The binder, an antibody Fv, covers a mostly helical surface of a PucR family transcriptional regulator from an unclassified Pseudomonas, possibly a single domain of the protein. The patch mixes aromatic and aliphatic side chains with charged ones and takes in the flanking loops. All structures and binding effects described here are predictions, not measurements.

Target: MLGALADYDLQQGGQLQHTLRVFLEQNRAWQKSAQRLNVHKQTLVYRIRRIEEITGRSLDLTEDVAILRIAFCSAEIAGISGVSE

Starting design: VH: QVQLLESGGKLVKPGGSLRLSCAASGFDFDEYIMIWIRQAPGKGLEWISYILDDDDEKIYADSLMGRFTISRDNAKNSLYLQMNSLRTEDTAVYYCARLSYNASDYYEFLYYIEHWGQGTLVTVSS VL: DIVMTQSPLSLPVTPGEPASISCRSSQSLLDIRGKNYLEWYLQKPGQSPQLLIYLASNRASGVPDRFSGSGSGTDFTLKISRVEAEDAGVYYCMQEKYERPTFGGGTKVEIK

A model of the two together, with the target as the first chain:
Amino acid sequence: MLGALADYDLQQGGQLQHTLRVFLEQNRAWQKSAQRLNVHKQTLVYRIRRIEEITGRSLDLTEDVAILRIAFCSAEIAGISGVSE
Amino acid sequence: QVQLLESGGKLVKPGGSLRLSCAASGFDFDEYIMIWIRQAPGKGLEWISYILDDDDEKIYADSLMGRFTISRDNAKNSLYLQMNSLRTEDTAVYYCARLSYNASDYYEFLYYIEHWGQGTLVTVSS
Amino acid sequence: DIVMTQSPLSLPVTPGEPASISCRSSQSLLDIRGKNYLEWYLQKPGQSPQLLIYLASNRASGVPDRFSGSGSGTDFTLKISRVEAEDAGVYYCMQEKYERPTFGGGTKVEIK
Repeated sequence: MLGALADYDLQQGGQLQHTLRVFLEQNRAWQKSAQRLNVHKQTLVYRIRRIEEITGRSLDLTEDVAILRIAFCSAEIAGISGVSE
Repeated sequence: QVQLLESGGKLVKPGGSLRLSCAASGFDFDEYIMIWIRQAPGKGLEWISYILDDDDEKIYADSLMGRFTISRDNAKNSLYLQMNSLRTEDTAVYYCARLSYNASDYYEFLYYIEHWGQGTLVTVSS
Repeated sequence: DIVMTQSPLSLPVTPGEPASISCRSSQSLLDIRGKNYLEWYLQKPGQSPQLLIYLASNRASGVPDRFSGSGSGTDFTLKISRVEAEDAGVYYCMQEKYERPTFGGGTKVEIK
């Protein structure tokens, strides 16, 4: 699922994987995440929507958030930075 | 009072190029996703492209085959459409539009096209 | 691209009578939260399109309550309970569920 975001980002020139990482790091705080990403709110909302569609996970559902957090932790342990398998 | 005014539409020969402009006022232009939509005479609406705020993220309809480029200049509150290798089927009224978003529920992902310009006519003919 | 199919293509209506317009999507417009990302637009003669309905069933600001939207997934309907002369024009459905929005072919409503 992180791999699908990386593929989208490569093909479309997007920043969905990075956006998801920052959004989760900021505990899904919309304003703080937009500020850290240096984008406006509408762009963050757009990106989060695309992330949910690509991953099939809801970012307002605790179980799905936990799955996504584990995916990032697993990728960092495996030494895969910014790219998922 | 949101205002969008397209310009640059004219008669162009097949194979030619044309740049359309859209002047925006009455809102903070750099905060909004902007859209081009066209309508061939007597035909339906066709989405062409949108561009995110001052990020270079751009999405195009597949039917354009890479011939069009959307861009924006946030300092000038302006949206552009560069059209190359024009064909007769590109004859249409071209609308500039603003994608609106209601912030009261971020997870609804509510986007809709509330504000449209008046359109500018592009005619591609020998 | 997602194909949006409208019917009928033309709808002559007597003033005061109901009208119904159908829109079908080649793929589901329902998201993981149960929201349907379908919009209805009206283009009156000589004018730019205007939003009527968003999220399949919500009326936009200033839209009369005689307009109602319904449906889910792939099948959607716009109803006008009592058509008025100013309702004449071409009605378009549009999906914005997917990254590349697409419009239906339009339904021309004519007042007899």

Numbering runs sequentially along each chain. Binder residues are marked heavy or light, and the rest belong to the target. The heavy chain meets H40, Q42, V45 and Y46 and reaches W30, while the light chain faces Y8, R49, E52 and the loop around S58. The starting design is the first baseline.

Heavy Y101R/Y106F is disfavored by the calculation. Arginine keeps the tyrosine's contact with Q42 but loses V45, and the phenylalanine, lacking a hydroxyl, packs on F23 and W30 instead of W30 and K41. Heavy I33 also lets go of Q42.

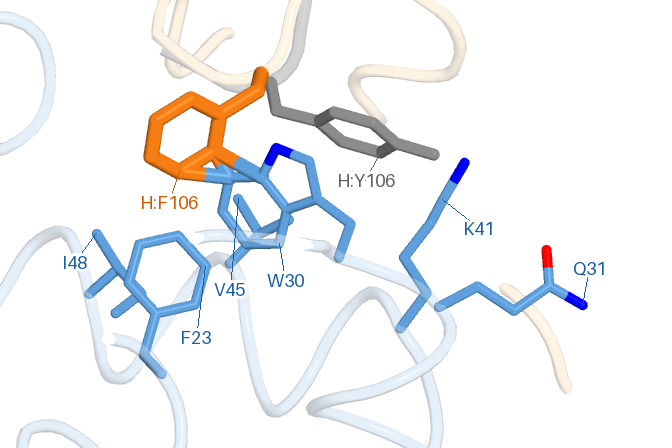
Heavy Y106F near target F23, W30 and K41, with the old side chain gray, the new one orange and the target's residues blue. In every panel, a dashed line is a polar contact in that particular model; the text follows the consensus of the predictions, so the two can differ.

With heavy Y50I and light I32Y, the modelled interface deteriorates. Heavy Y50 both packs against Y46 and hydrogen bonds to it, whereas isoleucine only grazes it. The new light tyrosine bonds to E52 and S58, but heavy D30 loses H40 at the other end of the site.

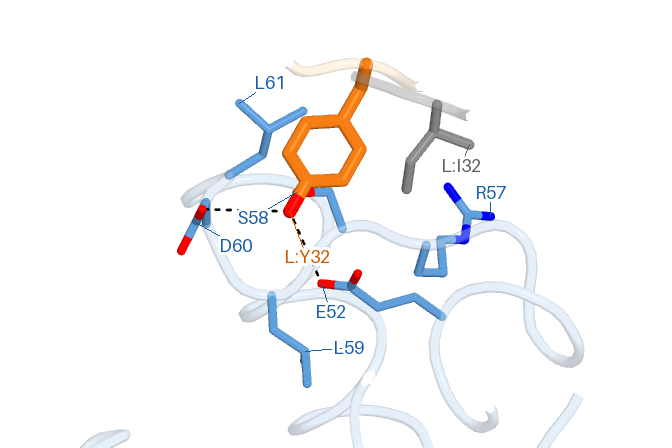
Light I32Y beside target E52, S58, D60 and L61.

Heavy S100T/Y111K with light E96R is strongly disfavored, and the calculation finds no reliable binding arrangement. The swaps remove a ring lying on Q42, V45 and Y46 and a salt bridge to R49. Placing two positive charges near that arginine is a plausible cause.

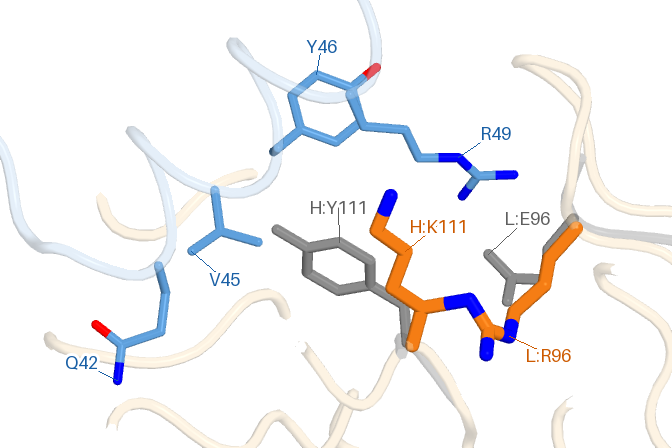
Heavy Y111K and light E96R with target Q42, V45, Y46 and R49.

The calculation disfavors heavy E31D/D55E. Both swaps preserve charge, and heavy position 55 stays clear of the target. The shorter heavy D31 hydrogen bonds to H40 instead of packing on it, but heavy D53 loses a bond to that histidine, suggesting that these acids are sensitive to each other's placement.

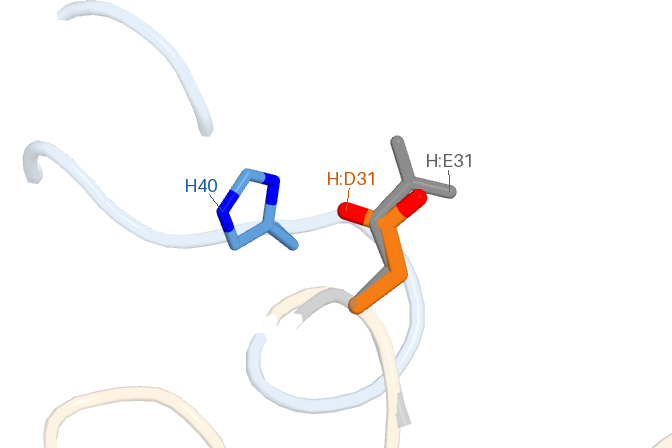
Heavy E31D next to target H40.

With heavy Y50H/Y111G, the modelled interface improves. Histidine keeps the packing and hydrogen bond to Y46 with a smaller ring. Glycine gives up the tyrosine's contacts with Q42, V45 and Y46, but heavy L99 now packs on Q42, heavy F109 reaches Y46, and light K97 gains a backbone bond to R50. Relief of crowding around Y46 may explain this, though neither swap is tested alone. This mutant becomes the baseline.

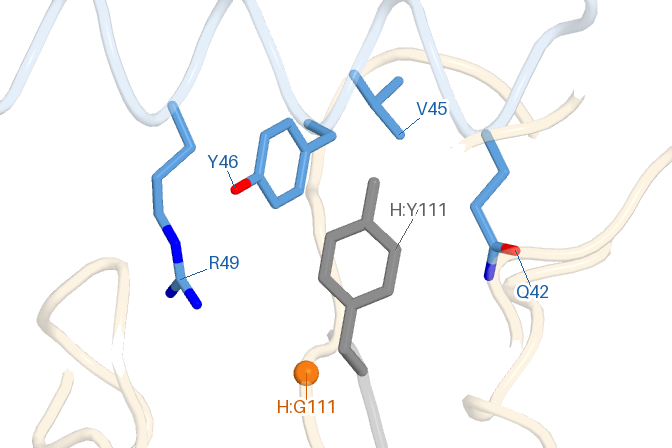
Heavy Y111G opposite target Q42, V45, Y46 and R49.

Heavy D30N/I33S with light R100T makes the modelled interface deteriorate sharply. Heavy position 30 loses H40, and light position 100 loses its hydrogen bond to Q12. Serine bonds to Q42 but lacks the isoleucine's packing on Q42 and Y46. The binder shifts, and heavy H50 and heavy L52 also come off Y46.

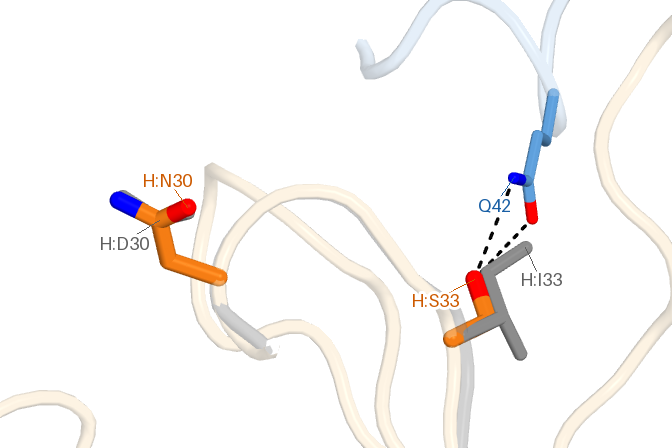
Heavy I33S/D30N with target Q42, the old binder laid onto the new pose.

Heavy H50Y/Y101L is disfavored by the calculation. Leucine packs on Q42, and the restored tyrosine contacts Y46 much as histidine does. The losses lie nearby: heavy L99 leaves Q42, light K97 releases R50, and light E99 stops packing on Y46.

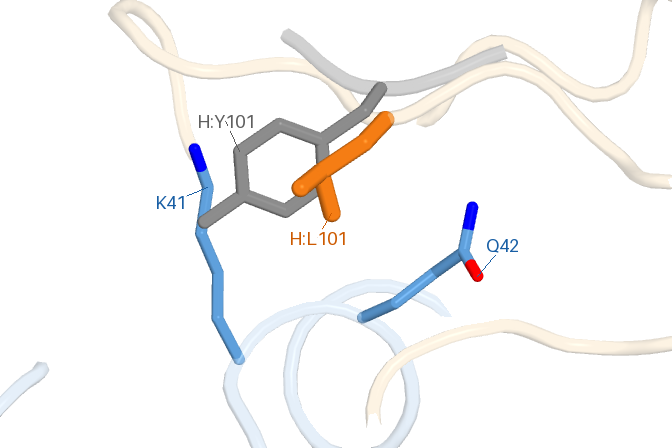
Heavy Y101L near target K41 and Q42.

The modelled interface deteriorates with heavy D53S/D105E. The aspartate at heavy 53 ties together H40 and T43 through hydrogen bonds and packing, and serine holds only T43. Heavy D54 moves in on both, but heavy E57 loses its salt bridge to R47. Heavy position 105 makes no lasting contact in either form.

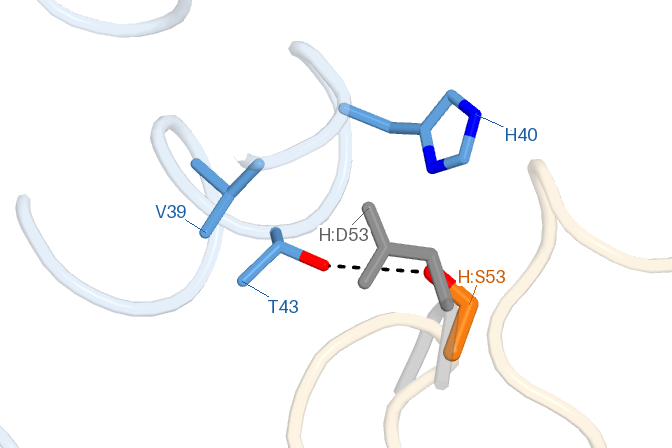
Heavy D53S beside target V39, H40 and T43.

Heavy F109D with light E99Y is strongly disfavored. Aspartate stays against R49 but abandons V45 and Y46, a surface probably better suited to a nonpolar group. The light tyrosine packs on Y8, Q12 and R50 without the glutamate's hydrogen bonds to Y8 and Y46, so Y46 loses partners from both chains.

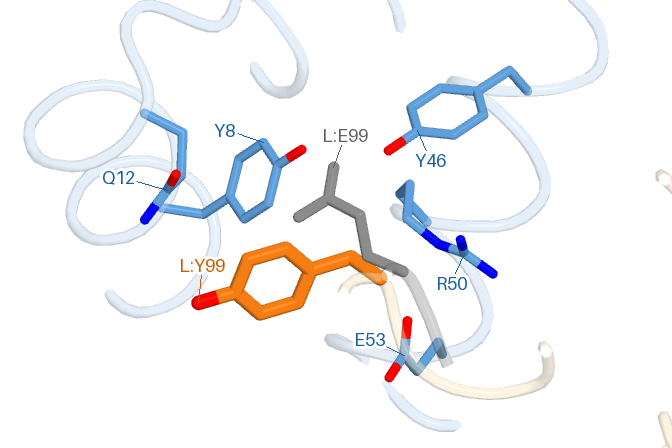
Light E99Y among target Y8, Q12, Y46 and R50.

The calculation disfavors heavy D30E/Y106I/Y107Q. Both replacements for the tyrosines pack on W30, which the rings hardly engage in this baseline. Against that, glutamate loses the backbone hydrogen bond to H40, and heavy L99 comes away from Q42.

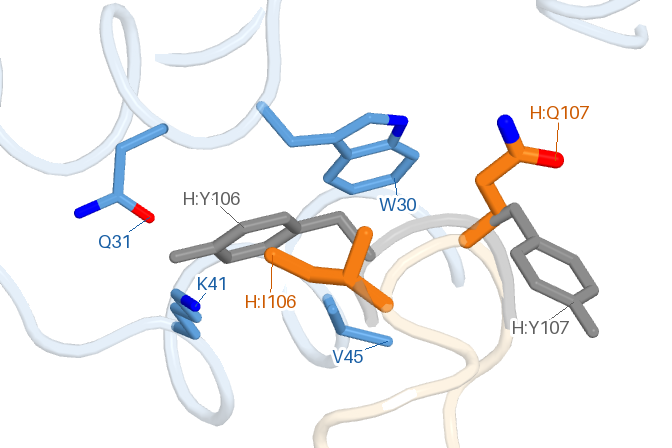
Heavy Y106I/Y107Q near target W30, K41 and V45.

Heavy F109L/G111L with light I32V improves the modelled interface. Heavy L109 packs on W30, V45, I48 and R49 and forms a backbone bond to R49, while heavy L111 fills the space beside V45, Y46 and R49. Two branched side chains seem to fit this helix face better than a ring and a gap. Light V32 adds E52 and G56 to its contacts with R57 and S58, although light D31 now sits near the like charge of E52. All three swaps pass into the new baseline.

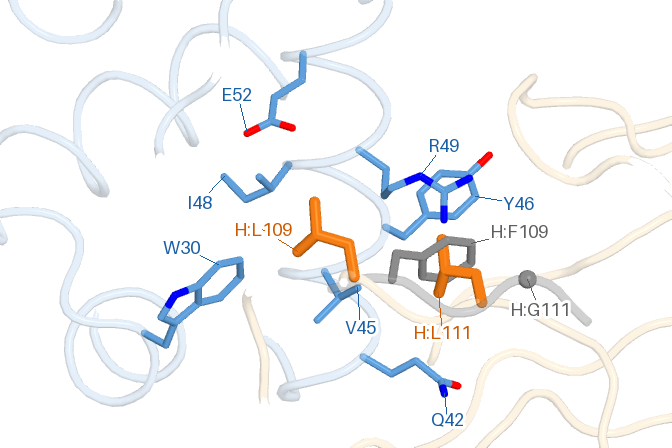
Heavy F109L/G111L against target W30, V45, Y46, I48 and R49.

With heavy H50Y and light E96D, the modelled interface deteriorates markedly. Both positions keep their interactions, including the salt bridge to R49, so their own contacts do not explain the drop. Nearby, light E99 no longer packs on Y46, and heavy Y106 loses V45.

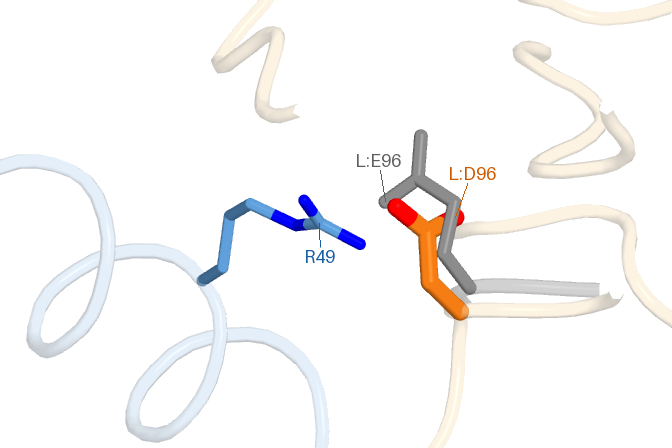
Light E96D facing target R49.

Heavy L52Y/Y106N is strongly disfavored by the calculation. The tyrosine at heavy 52 adds T43 to its contact with Y46, but light E99 loses Y46, perhaps through crowding. Asparagine preserves none of the packing that heavy Y106 now makes on W30, K41 and V45.

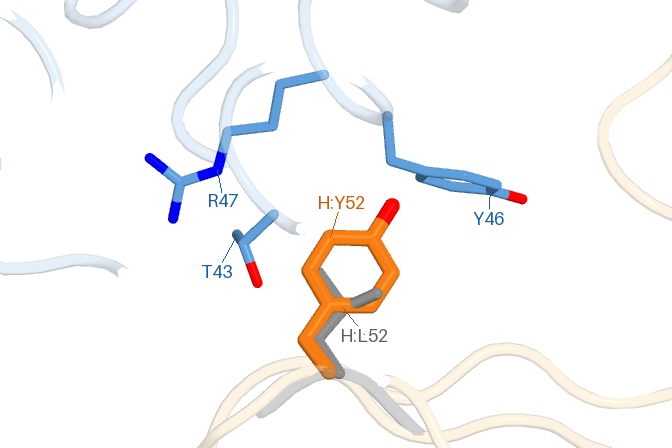
Heavy L52Y beside target T43, Y46 and R47.

For heavy H50Y/E57D, the modelled interface deteriorates steeply. Aspartate gains a salt bridge to R47, but the tyrosine packs on Y46 without the histidine's hydrogen bond, and light E99 again loses its packing there.

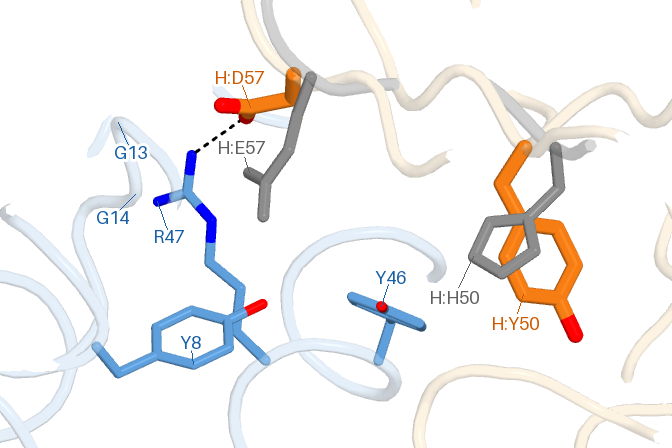
Heavy E57D/H50Y with target Y8, Y46 and R47.

The calculation strongly disfavors heavy Y32H/H50Y. Heavy position 32 only brushes Q42 before and after, while the tyrosine at heavy 50 has no stable contact with the target. Light E99 stops packing on Y46 here too, which points toward the swap at heavy 50.

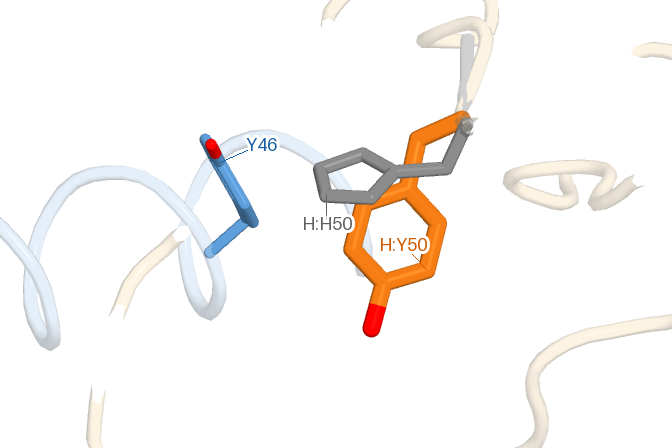
Heavy H50Y near target Y46.

Heavy I59V/A103Q with light R33G makes the modelled interface deteriorate. Both heavy positions are peripheral, so the likelier cause is the missing arginine, whose salt bridges to E52 and D60 glycine cannot replace. Heavy Y106 also slips off K41 and V45.

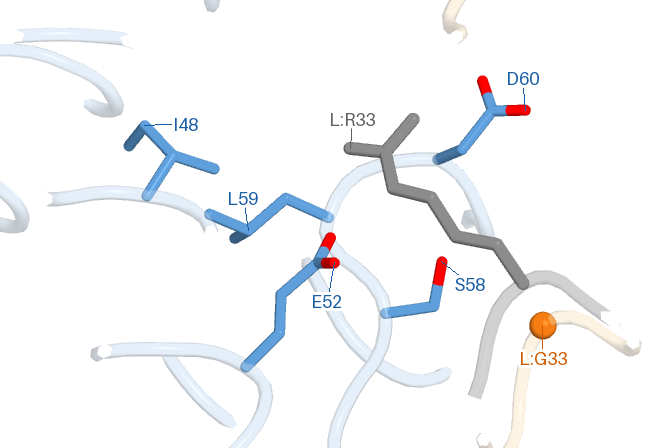
Light R33G opposite target E52, S58 and D60.

Heavy H50Y/Y106L is strongly disfavored. Leucine retains W30 but not K41 or V45, and heavy Y50 lacks the hydrogen bond to Y46. Every return to tyrosine at this position costs light E99 its packing on Y46, suggesting that the larger ring disturbs their shared site, although each comes with a second swap.

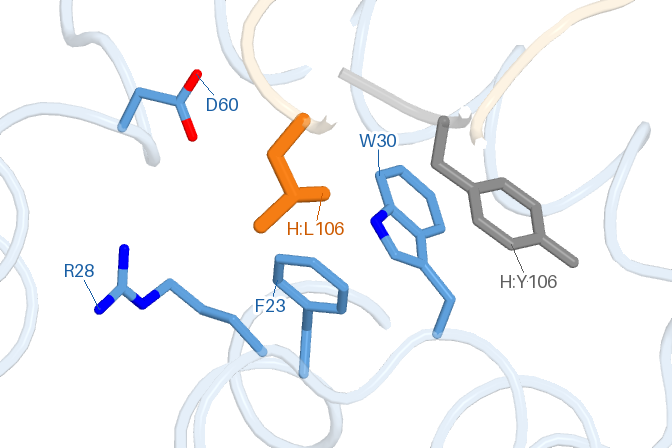
Heavy Y106L with target F23, R28, W30 and D60, the old binder laid onto the new pose.

With heavy Y32R/Y107N, the modelled interface is essentially unchanged, and the baseline stays. Old and new side chains alike only skim Q42 and D60, respectively, so these edge positions appear to tolerate quite different chemistry.

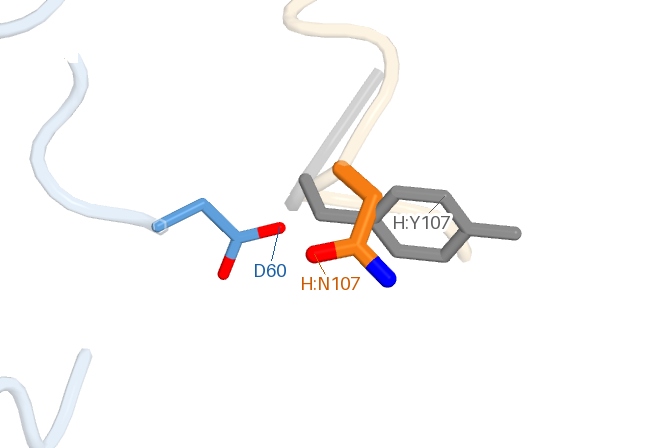
Heavy Y107N near target D60.

The best design carries heavy Y50H/F109L/Y111L and light I32V relative to the start. The calculation favors it over the starting design by a wide margin, with moderate confidence in the predicted interface.

Final design: VH: QVQLLESGGKLVKPGGSLRLSCAASGFDFDEYIMIWIRQAPGKGLEWISHILDDDDEKIYADSLMGRFTISRDNAKNSLYLQMNSLRTEDTAVYYCARLSYNASDYYELLLYIEHWGQGTLVTVSS VL: DIVMTQSPLSLPVTPGEPASISCRSSQSLLDVRGKNYLEWYLQKPGQSPQLLIYLASNRASGVPDRFSGSGSGTDFTLKISRVEAEDAGVYYCMQEKYERPTFGGGTKVEIK

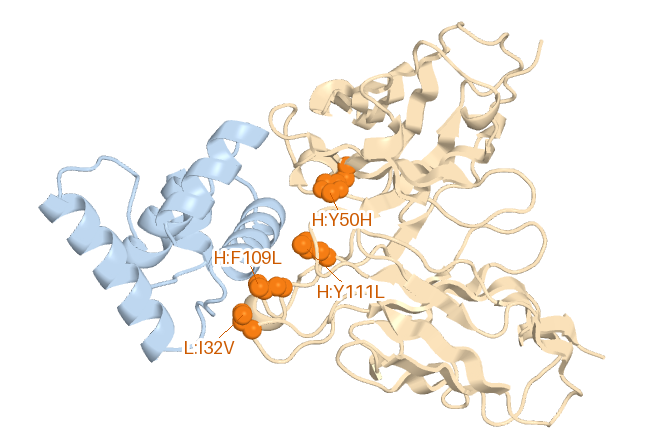
The final complex, with the target pale blue, the binder pale orange and the side chains that differ from the start as orange spheres.

The predictions favor a binder that fits closely along the helix running from Q42 to R49, though the combined swaps leave individual contributions uncertain. Around Y46, they favor a compact hydrogen-bonding ring at heavy 50, aliphatic packing from heavy I33 and heavy L52, and a glutamate at light 99 that also reaches Y8. The nonpolar stretch of W30, V45 and I48 suits leucine at heavy 109, with a second leucine at heavy 111 covering V45 and Y46 and a tyrosine at heavy 106 spanning W30 and K41.

Around that core, the preferred partners are polar: aspartates at heavy 30 and 53 for H40, the latter also holding T43, glutamate at light 96 for R49, and arginine at light 33 for E52 and D60, with a small valine beside it at light 32. The calculations argue against tyrosine at heavy 50 or 52, charges at heavy 109 or 111, a positive residue facing R49, and trading established packing for an extra polar contact at the rim.